Tuning a nanobody against the methyltransferase RsmD

The starting design is a 125-residue nanobody that sits with its CDR2 loop against a helix of its target, the 16S rRNA methyltransferase RsmD from Bacillaceae, and its CDR3 loop along a neighbouring strand. All structures and binding effects here are model predictions, not experimental findings.

Target sequence: MRVIAGDLKGRYIKTAKGLKTRPTSDKLKEAIFHKIGPFFDGGNCLDLFAGSGSLGIEAISRGVDHTVFIDQSIDAIRTIEQNVTQFNIKNKCEIYRNDAFRALHILSKKNMKFDLVLLDPPYDKINYGKLMKALENVDILNDNCIVYIEHRPDEKLSIRDGIFTIKDEKKINSTTSITILEKRKMGV

Starting nanobody: EVQLLESGGGLVQPGGSLRLSCAASGRTAGNLAMGWFRQAPGKGREFVATISLTGIITYYGDSVKGRFTISRDNSKNTAYLQMNSLRAEDTAVYYCAADPFFSDRNYREGYYEYWGQGTQVTVSS

In silico complex, binder last:
């Protein structure tokens, strides 16, 4: 897997051992960032189910100032540490090992705010409705924050009456859909 | 709640070596970035070293770079500070610090949530 565009274009991203989880393809990653970017003029990114850090590192390469990487797996954390060291981008990264729900609570307590949130949780192991409700409740999103979500086509996100506007939805194939949300501006 | 317990301080001659240990205990003790600060008499706390959650990434203060090495044993939730070529100006109380997040901002004492009680290191002939 490679960084597709930006300052790190063409650099190889190390992946965690395990052929059972397929990494986001270079084609899919290009399509994602075409929709949410293609480039950024700073801002803070949250990669909540980071894995190897592919999505969060791509965001940094494309101009995000800072990415917080979160994963529960120690192998994922090790791989992220290796990748950010290899790319000499440690100064743009924060790395935290925990489950996503506990991590969201801690981020809120630290008064952290994000402009881009990347959600690629393991299928069938996360309640997406619960995840989206938790994300809405913890107050870590700046106005106009973009949220990217990878999910099954029939997944219910439970976002209709929440703080998000749907910017895009696309079925990629029989097993994969993407949804792009924007947080509504807070009224005065 | 996390608790940090330092050990290994003492009196050592100039040019000597000493190894400090900091054992973390508590529910989230295995998920911490860890570091060392020191405070000499009449001075503020000075950053010494920090180590990432897996041990792959380390940073050092300029005054100790090349002489001190931070390491960790995650099976024991313990960080170590190996101090070589000690000088009189290394005399201080050394504090262990820890935080769930790792970043290059770990040189700031305000970044850390958890602190030990400190251990005295004295470098004297």
């Amino acid at each position: 897997m490679r960084v597709i565009a930006g300052d790190l274009k063409g650099r190889y991203i190390k992946t965690a051992k395990g052929l059972k989880t397929r990494p986001t393809s270079d084609k899919l990653k290009e399509a994602i960032f075409h929709k949410i970017g293609p480039f950024f003029d700073g801002g803070n990114c949250l990669d909540l189910f980071a894995g190897s850090g592919s999505l969060g590192i791509e965001a940094i390469s494309r101009g995000v100032d800072h990415t917080v990487f979160i994963d529960q797996s120690i192998d994922a954390i090790r791989t992220i540490e290796q990748n950010v060291t290899q790319f000499n981008i440690k100064n743009k990264c924060e790395i935290y090992r925990n489950d996503a729900f506990r991590a969201l609570h801690i981020l809120s307590k630290k008064n952290m705010k994000f402009d881009l949130v990347l959600l690629d949780p393991p299928y069938d192991k996360i309640n997406y409705g619960k995840l989206m409700k938790a994300l809405e409740n913890v107050d870590i999103l700046n106005d106009n924050c973009i949220v990217y979500i990878e999910h099954r086509p029939d997944e219910k996100l439970s976002i209709r009456d929440g703080i998000f506007t749907i910017k895009d939805e696309k079925k990629i194939n029989s097993t994969t859909s993407i949804t792009i949300l924007e947080k509504r501006k807070m009224g005065v | 709640e996390v608790q940090l317990l330092e050990s290994g301080g003492g009196l050592v001659q100039p040019g000597g070596s000493l190894r400090l240990s900091c054992a973390a205990s508590g529910r989230t003790a295995g998920n911490l970035a860890m570091g060392w600060f020191r405070q000499a008499p009449g001075k503020g706390r000075e950053f010494v070293a920090t180590i990432s959650l897996t041990g792959i990434i380390t940073y050092y203060g300029d005054s100790v770079k090349g002489r001190f090495t931070i390491s960790r044993d995650n099976s024991k939730n313990t960080a170590y500070l190996q101090m070589n070529s000690l000088r009189a100006e290394d005399t201080a109380v050394y504090y262990c610090a820890a935080d769930p997040f790792f970043s290059d901002r770990n040189y700031r004492e305000g970044y850390y949530e958890y602190w030990g009680q400190g251990t005295q290191v004295t470098v004297s002939s």

Residues are numbered sequentially along each chain, not by an antibody scheme. In CDR2, Ser52 and Thr54 hydrogen-bond to the target's Glu81. In CDR3, Phe102 pairs backbones with the target's Ile95, Phe101 rests against its Tyr96, Ile106, Leu107 and Lys110, and Asp99 forms a salt bridge with that lysine. Each variant mutates the best nanobody so far, called the template, and is compared with it.

Problem: What does I57V do in CDR2?

Solution: It is expected to hurt. Ile57 lies against the target's Glu81 and Lys90, and with valine the nanobody has no reliable modelled placement. The shorter side chain may fill this space less well. The template stays.

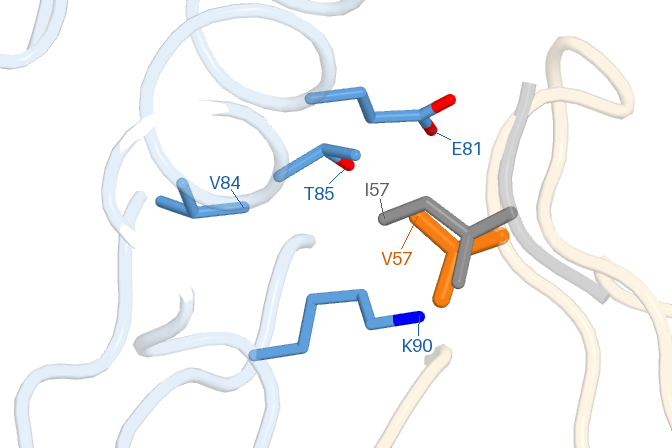
I57V near the target's Glu81 and Lys90, with the old side chain gray, the new one orange and target residues blue. Only one of the repeated predictions is pictured each time, with dashes for its possible hydrogen bonds; the text counts only contacts that most of the models share.

Problem: How does S103D fare in CDR3?

Solution: Predicted affinity decreases, so the mutation is dropped. Ser103 touches the target's Glu94, while the aspartate variant yields no trustworthy arrangement. Repulsion between neighbouring carboxylates is a plausible cause.

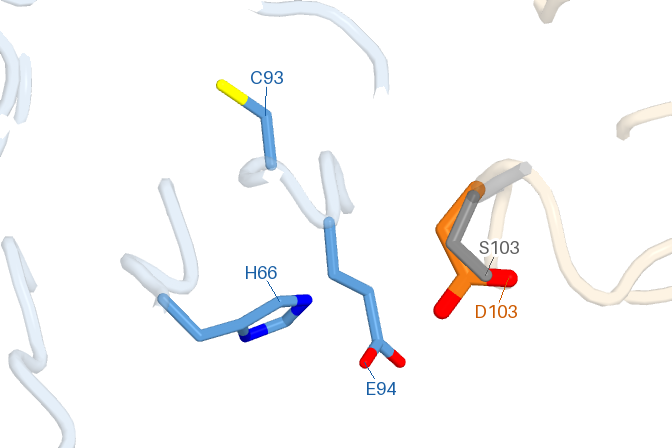
S103D with the target's His66, Cys93 and Glu94.

Problem: What follows from Y59D in CDR2?

Solution: Predicted affinity increases greatly. Tyr59 only grazes the target's Lys90 and Asn91, whereas Asp59 forms a salt bridge with Lys90, which probably drives the gain. The binder also adds a backbone hydrogen bond from Thr58 to Lys90, contact between Phe102 and Ile95, and a hydrogen bond from Asp104 to His66. This variant becomes the template.

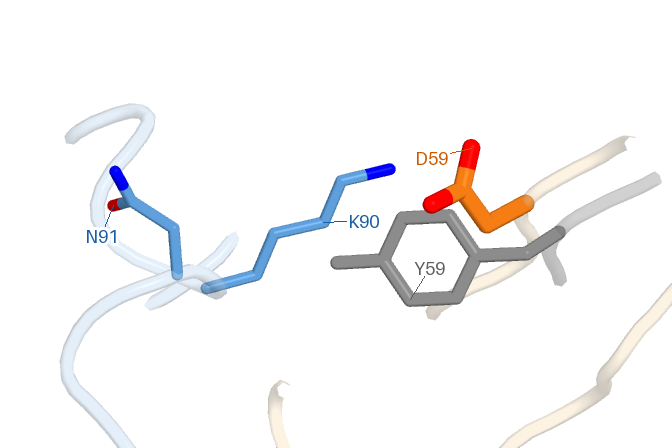
Y59D with the target's Lys90 and Asn91.

Problem: What happens when L53F in CDR2 joins F101L in CDR3?

Solution: The pair is inferior by the score and is discarded. Leu53 touches the target's Ile77 and makes a backbone hydrogen bond to Glu81; Phe53 lies against Ile95 and Tyr96 instead. Leu101 keeps the target's Tyr96 and Lys110 and adds Glu94, but misses Ile106 and Leu107. The binder's Asp59 salt bridge and Thr54 backbone bond also vanish. Either mutation could be responsible.

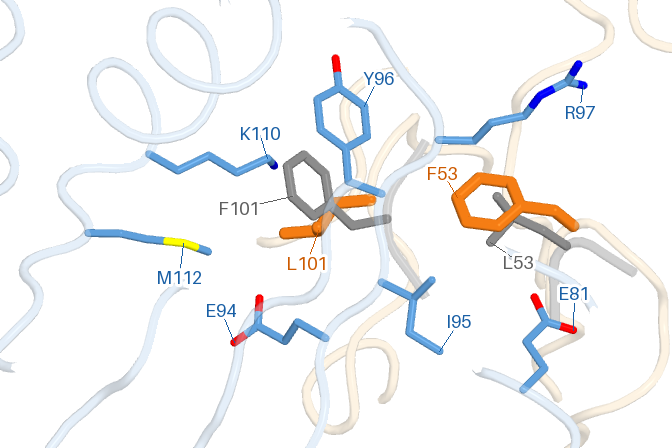
L53F and F101L with the target's Glu81, Ile95, Tyr96 and Lys110.

Problem: How does F102I affect CDR3?

Solution: It is expected to hurt badly, and the template is unchanged. Phe102 meets the target's Ile95 through both backbone bonding and close contact, but the isoleucine variant cannot be placed with confidence. A beta-branched side chain may be a poor substitute for the flat ring.

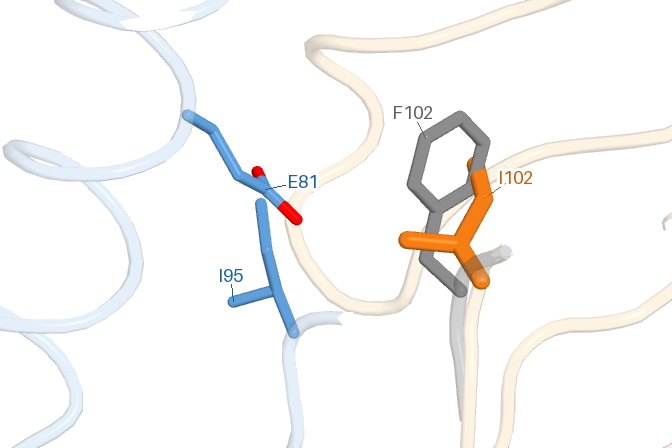
F102I with the target's Glu81 and Ile95.

Problem: What comes of combining F101Q and S103D?

Solution: Predicted affinity falls sharply, and neither is kept. No dependable complex emerges to replace the contacts of the binder's Phe101 and Ser103. Polar glutamine probably suits the target's Tyr96, Ile106 and Leu107 poorly, but S103D also hurts alone, so the blame cannot be divided.

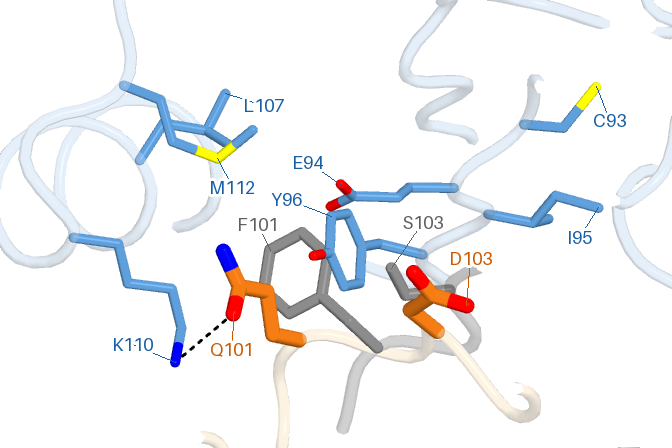
F101Q and S103D with the target's Glu94, Tyr96, Leu107 and Lys110.

Problem: What is the effect of D104A in CDR3?

Solution: This variant is superior by the score and becomes the template. Asp104 hydrogen-bonds to the target's His66, touches Asn91 and pairs backbones with Cys93; Ala104 simply contacts Lys90. The binder's Arg105 now settles against His66 and Asn91, suggesting that a small residue leaves its neighbour room.

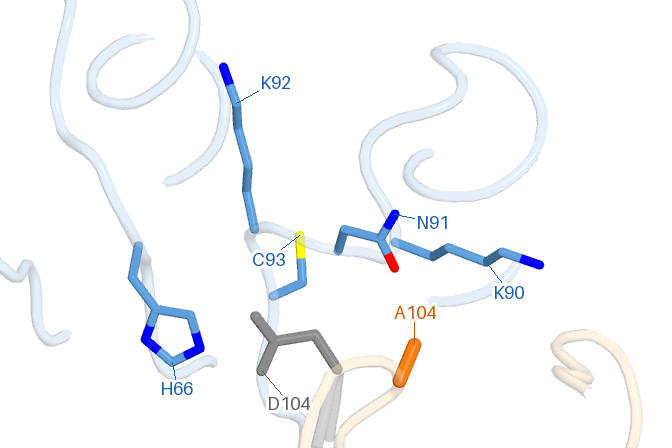
D104A with the target's His66, Lys90, Asn91 and Cys93.

Problem: How do G30D in CDR1 and Y107R in CDR3 perform together?

Solution: They are expected to help, and both enter the template. Neither position touches the target consistently, before or after. The binder's Asn31 shifts its hydrogen bond with the target's Arg97 to that residue's backbone. The contacts do not really explain the gain, and neither mutation can be credited alone.

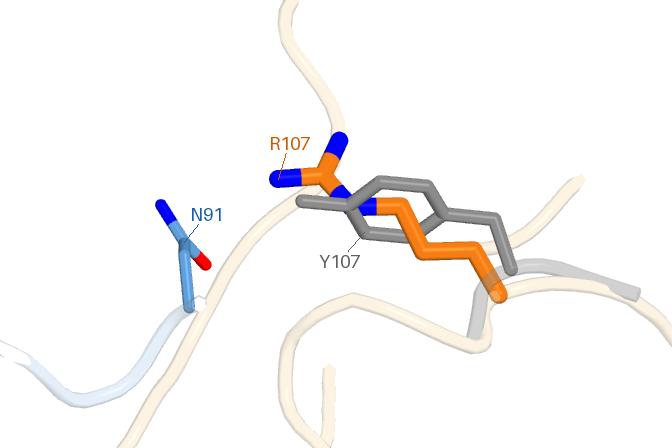
Y107R with the target's Asn91.

Problem: What do I56Y in CDR2 and A104Y in CDR3 do as a pair?

Solution: Predicted affinity decreases, so the template stands. Tyr56 keeps isoleucine's contacts with the target's Glu81 and Gln82 and adds Thr85, but lacks its backbone bond to Glu81. Tyr104 trades Lys90 for His66, Asn91, Glu94 and backbone pairing with Cys93. Meanwhile, the binder's Asp59 loses its salt bridge and Arg105 loses His66. These losses may outweigh the new contacts, though neither tyrosine is tested alone.

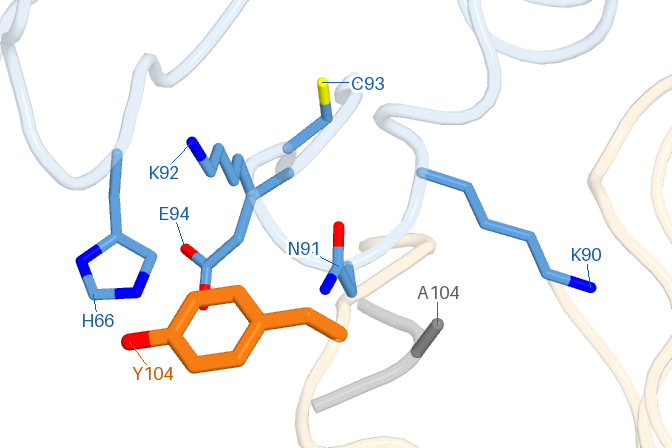
A104Y with the target's His66, Lys90, Asn91, Cys93 and Glu94.

Problem: How does T54S play out in CDR2?

Solution: It is inferior by the score and is set aside. Thr54 nestles against the target's Arg78 and Glu81, bonding to Glu81 through side chain and backbone. Ser54 retains only the Arg78 contact and the backbone bond. Threonine's methyl group may help hold the hydroxyl in position.

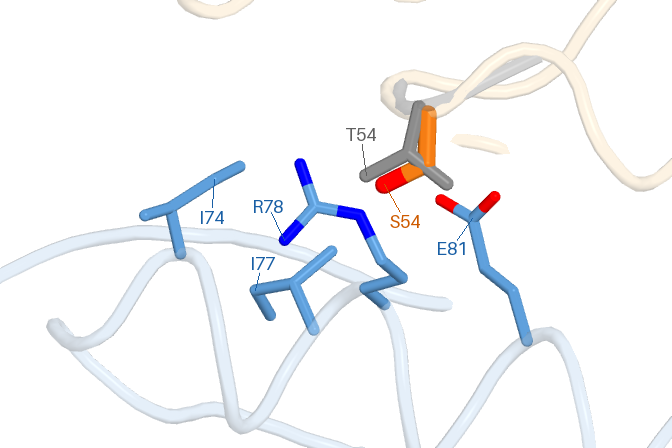
T54S with the target's Arg78 and Glu81.

Problem: What does R105V change in CDR3?

Solution: Predicted affinity drops steeply, and the template stays. Arg105 lies against the target's His66, hydrogen-bonds to it and forms a salt bridge with Glu94. Short, uncharged valine makes no lasting contact. The binder's Leu53 and Thr54 also lose their backbone bonds to Glu81, suggesting that arginine steadies the whole interface.

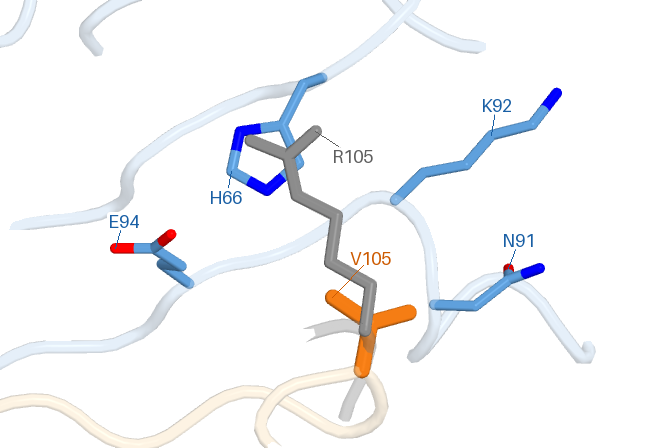
R105V with the target's His66 and Glu94.

Problem: What happens with T54F and R105V together?

Solution: The combination is far inferior by the score and is dropped. Both original side chains make polar bonds, to the target's Glu81, His66 or Glu94, that their replacements cannot, and no reliable binding mode is found. R105V is already very costly alone, leaving the effect of T54F uncertain.

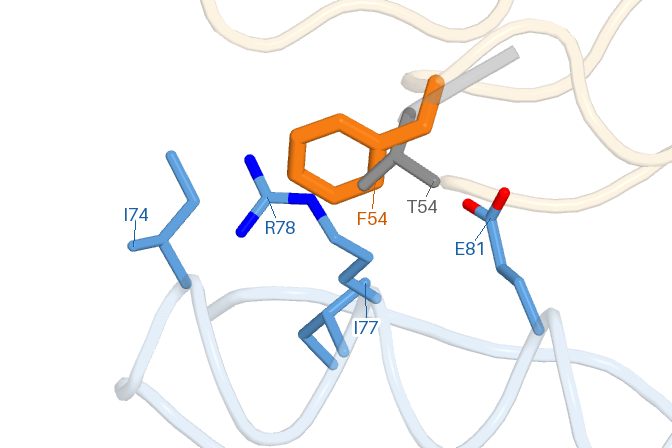
T54F with the target's Ile77, Arg78 and Glu81.

Problem: How does A104V compare with the template?

Solution: It is expected to hurt greatly, so alanine stays. Val104 keeps alanine's contact with the target's Lys90 and adds Asn91, yet the binder's Leu53 and Thr54 lose their backbone bonds to Glu81. The extra bulk may nudge the nanobody out of position.

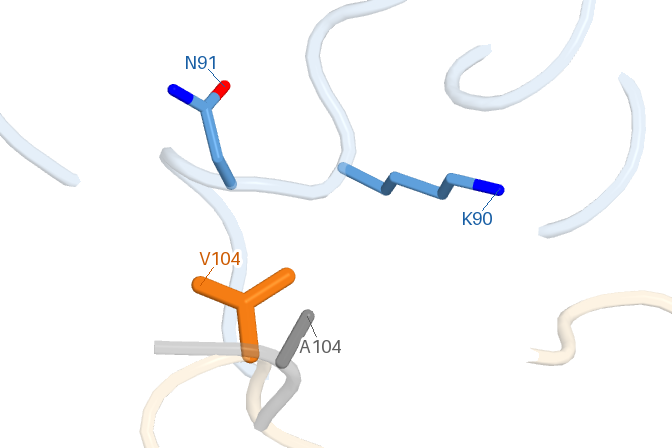
A104V with the target's Lys90 and Asn91.

Problem: What is the result of L53Q in CDR2?

Solution: A large decrease in predicted affinity leaves the template in place. Gln53 hydrogen-bonds to the backbone of the target's Ile95, giving up leucine's backbone bond to Glu81. The binder's Thr54 and Ile56 lose theirs too, as though the new bond draws CDR2 off the helix.

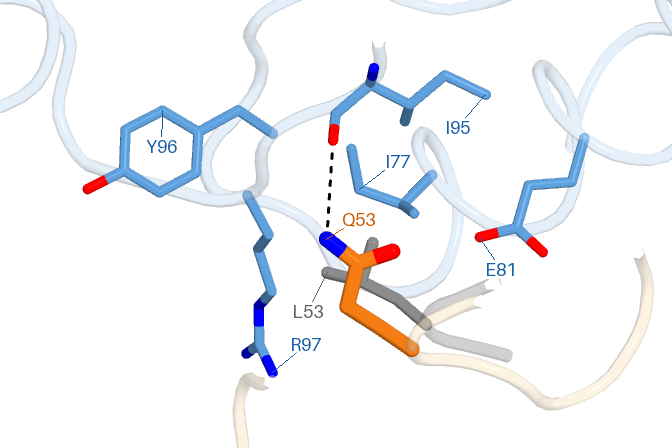
L53Q with the target's Glu81 and Ile95.

Problem: How does L53W fare at the same position?

Solution: It is far inferior by the score and is not kept. Leu53 bonds through its backbone to the target's Glu81, whereas the tryptophan variant has no convincing placement. As with phenylalanine and glutamine, a different shape here may unsettle the loop.

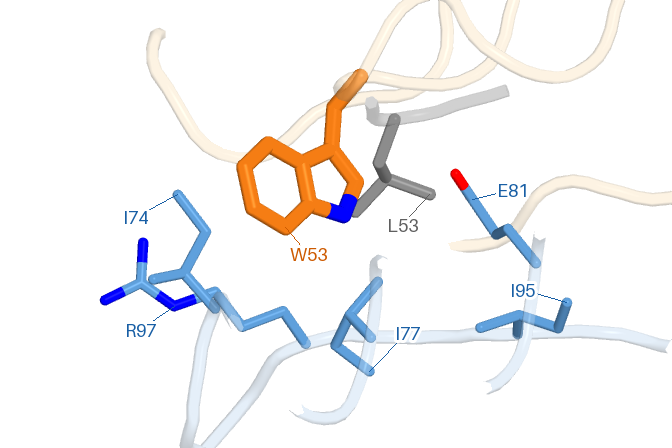
L53W with the target's Ile77, Glu81, Ile95 and Arg97.

The best design overall carries G30D, Y59D, D104A and Y107R. It is far superior to the start by the score, and its interface is predicted with confidence.

Final nanobody: EVQLLESGGGLVQPGGSLRLSCAASGRTADNLAMGWFRQAPGKGREFVATISLTGIITDYGDSVKGRFTISRDNSKNTAYLQMNSLRAEDTAVYYCAADPFFSARNRREGYYEYWGQGTQVTVSS

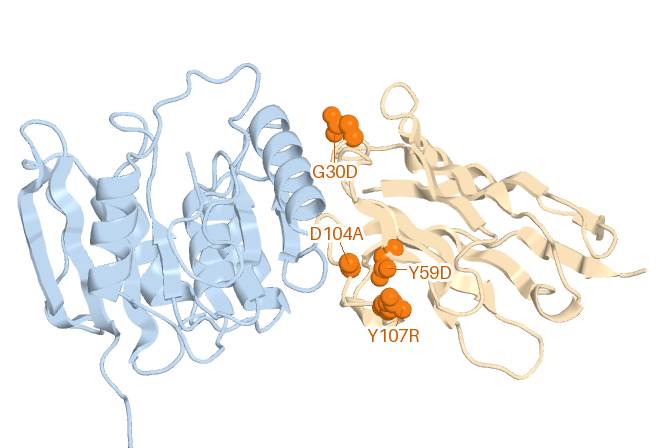
The final complex, with the target pale blue, the nanobody pale orange and side chains that differ from the start as orange spheres.

For this target, the predictions favor a CDR2 that wraps the helix residue Glu81 in hydrogen bonds from Ser52, Leu53, Thr54 and Ile56, with leucine's shape at 53, threonine's hydroxyl and methyl at 54, and isoleucine's reach at 57. They favor complementary charges: the binder's Asp59 and Asp99 opposite the target's Lys90 and Lys110, and Arg105 reaching His66 and Glu94. Along the strand, they favor aromatic Phe102, small neutral residues at 103 and 104, and probably Phe101, which is only ever changed in pairs. Asp30 and Arg107 are supported only together.

They argue against an acid at binder position 103, added bulk at 104, a short nonpolar residue at 105, and large or polar replacements at 53. New contacts are generally not expected to pay when they cost the bonds to the target's Glu81 or Lys90.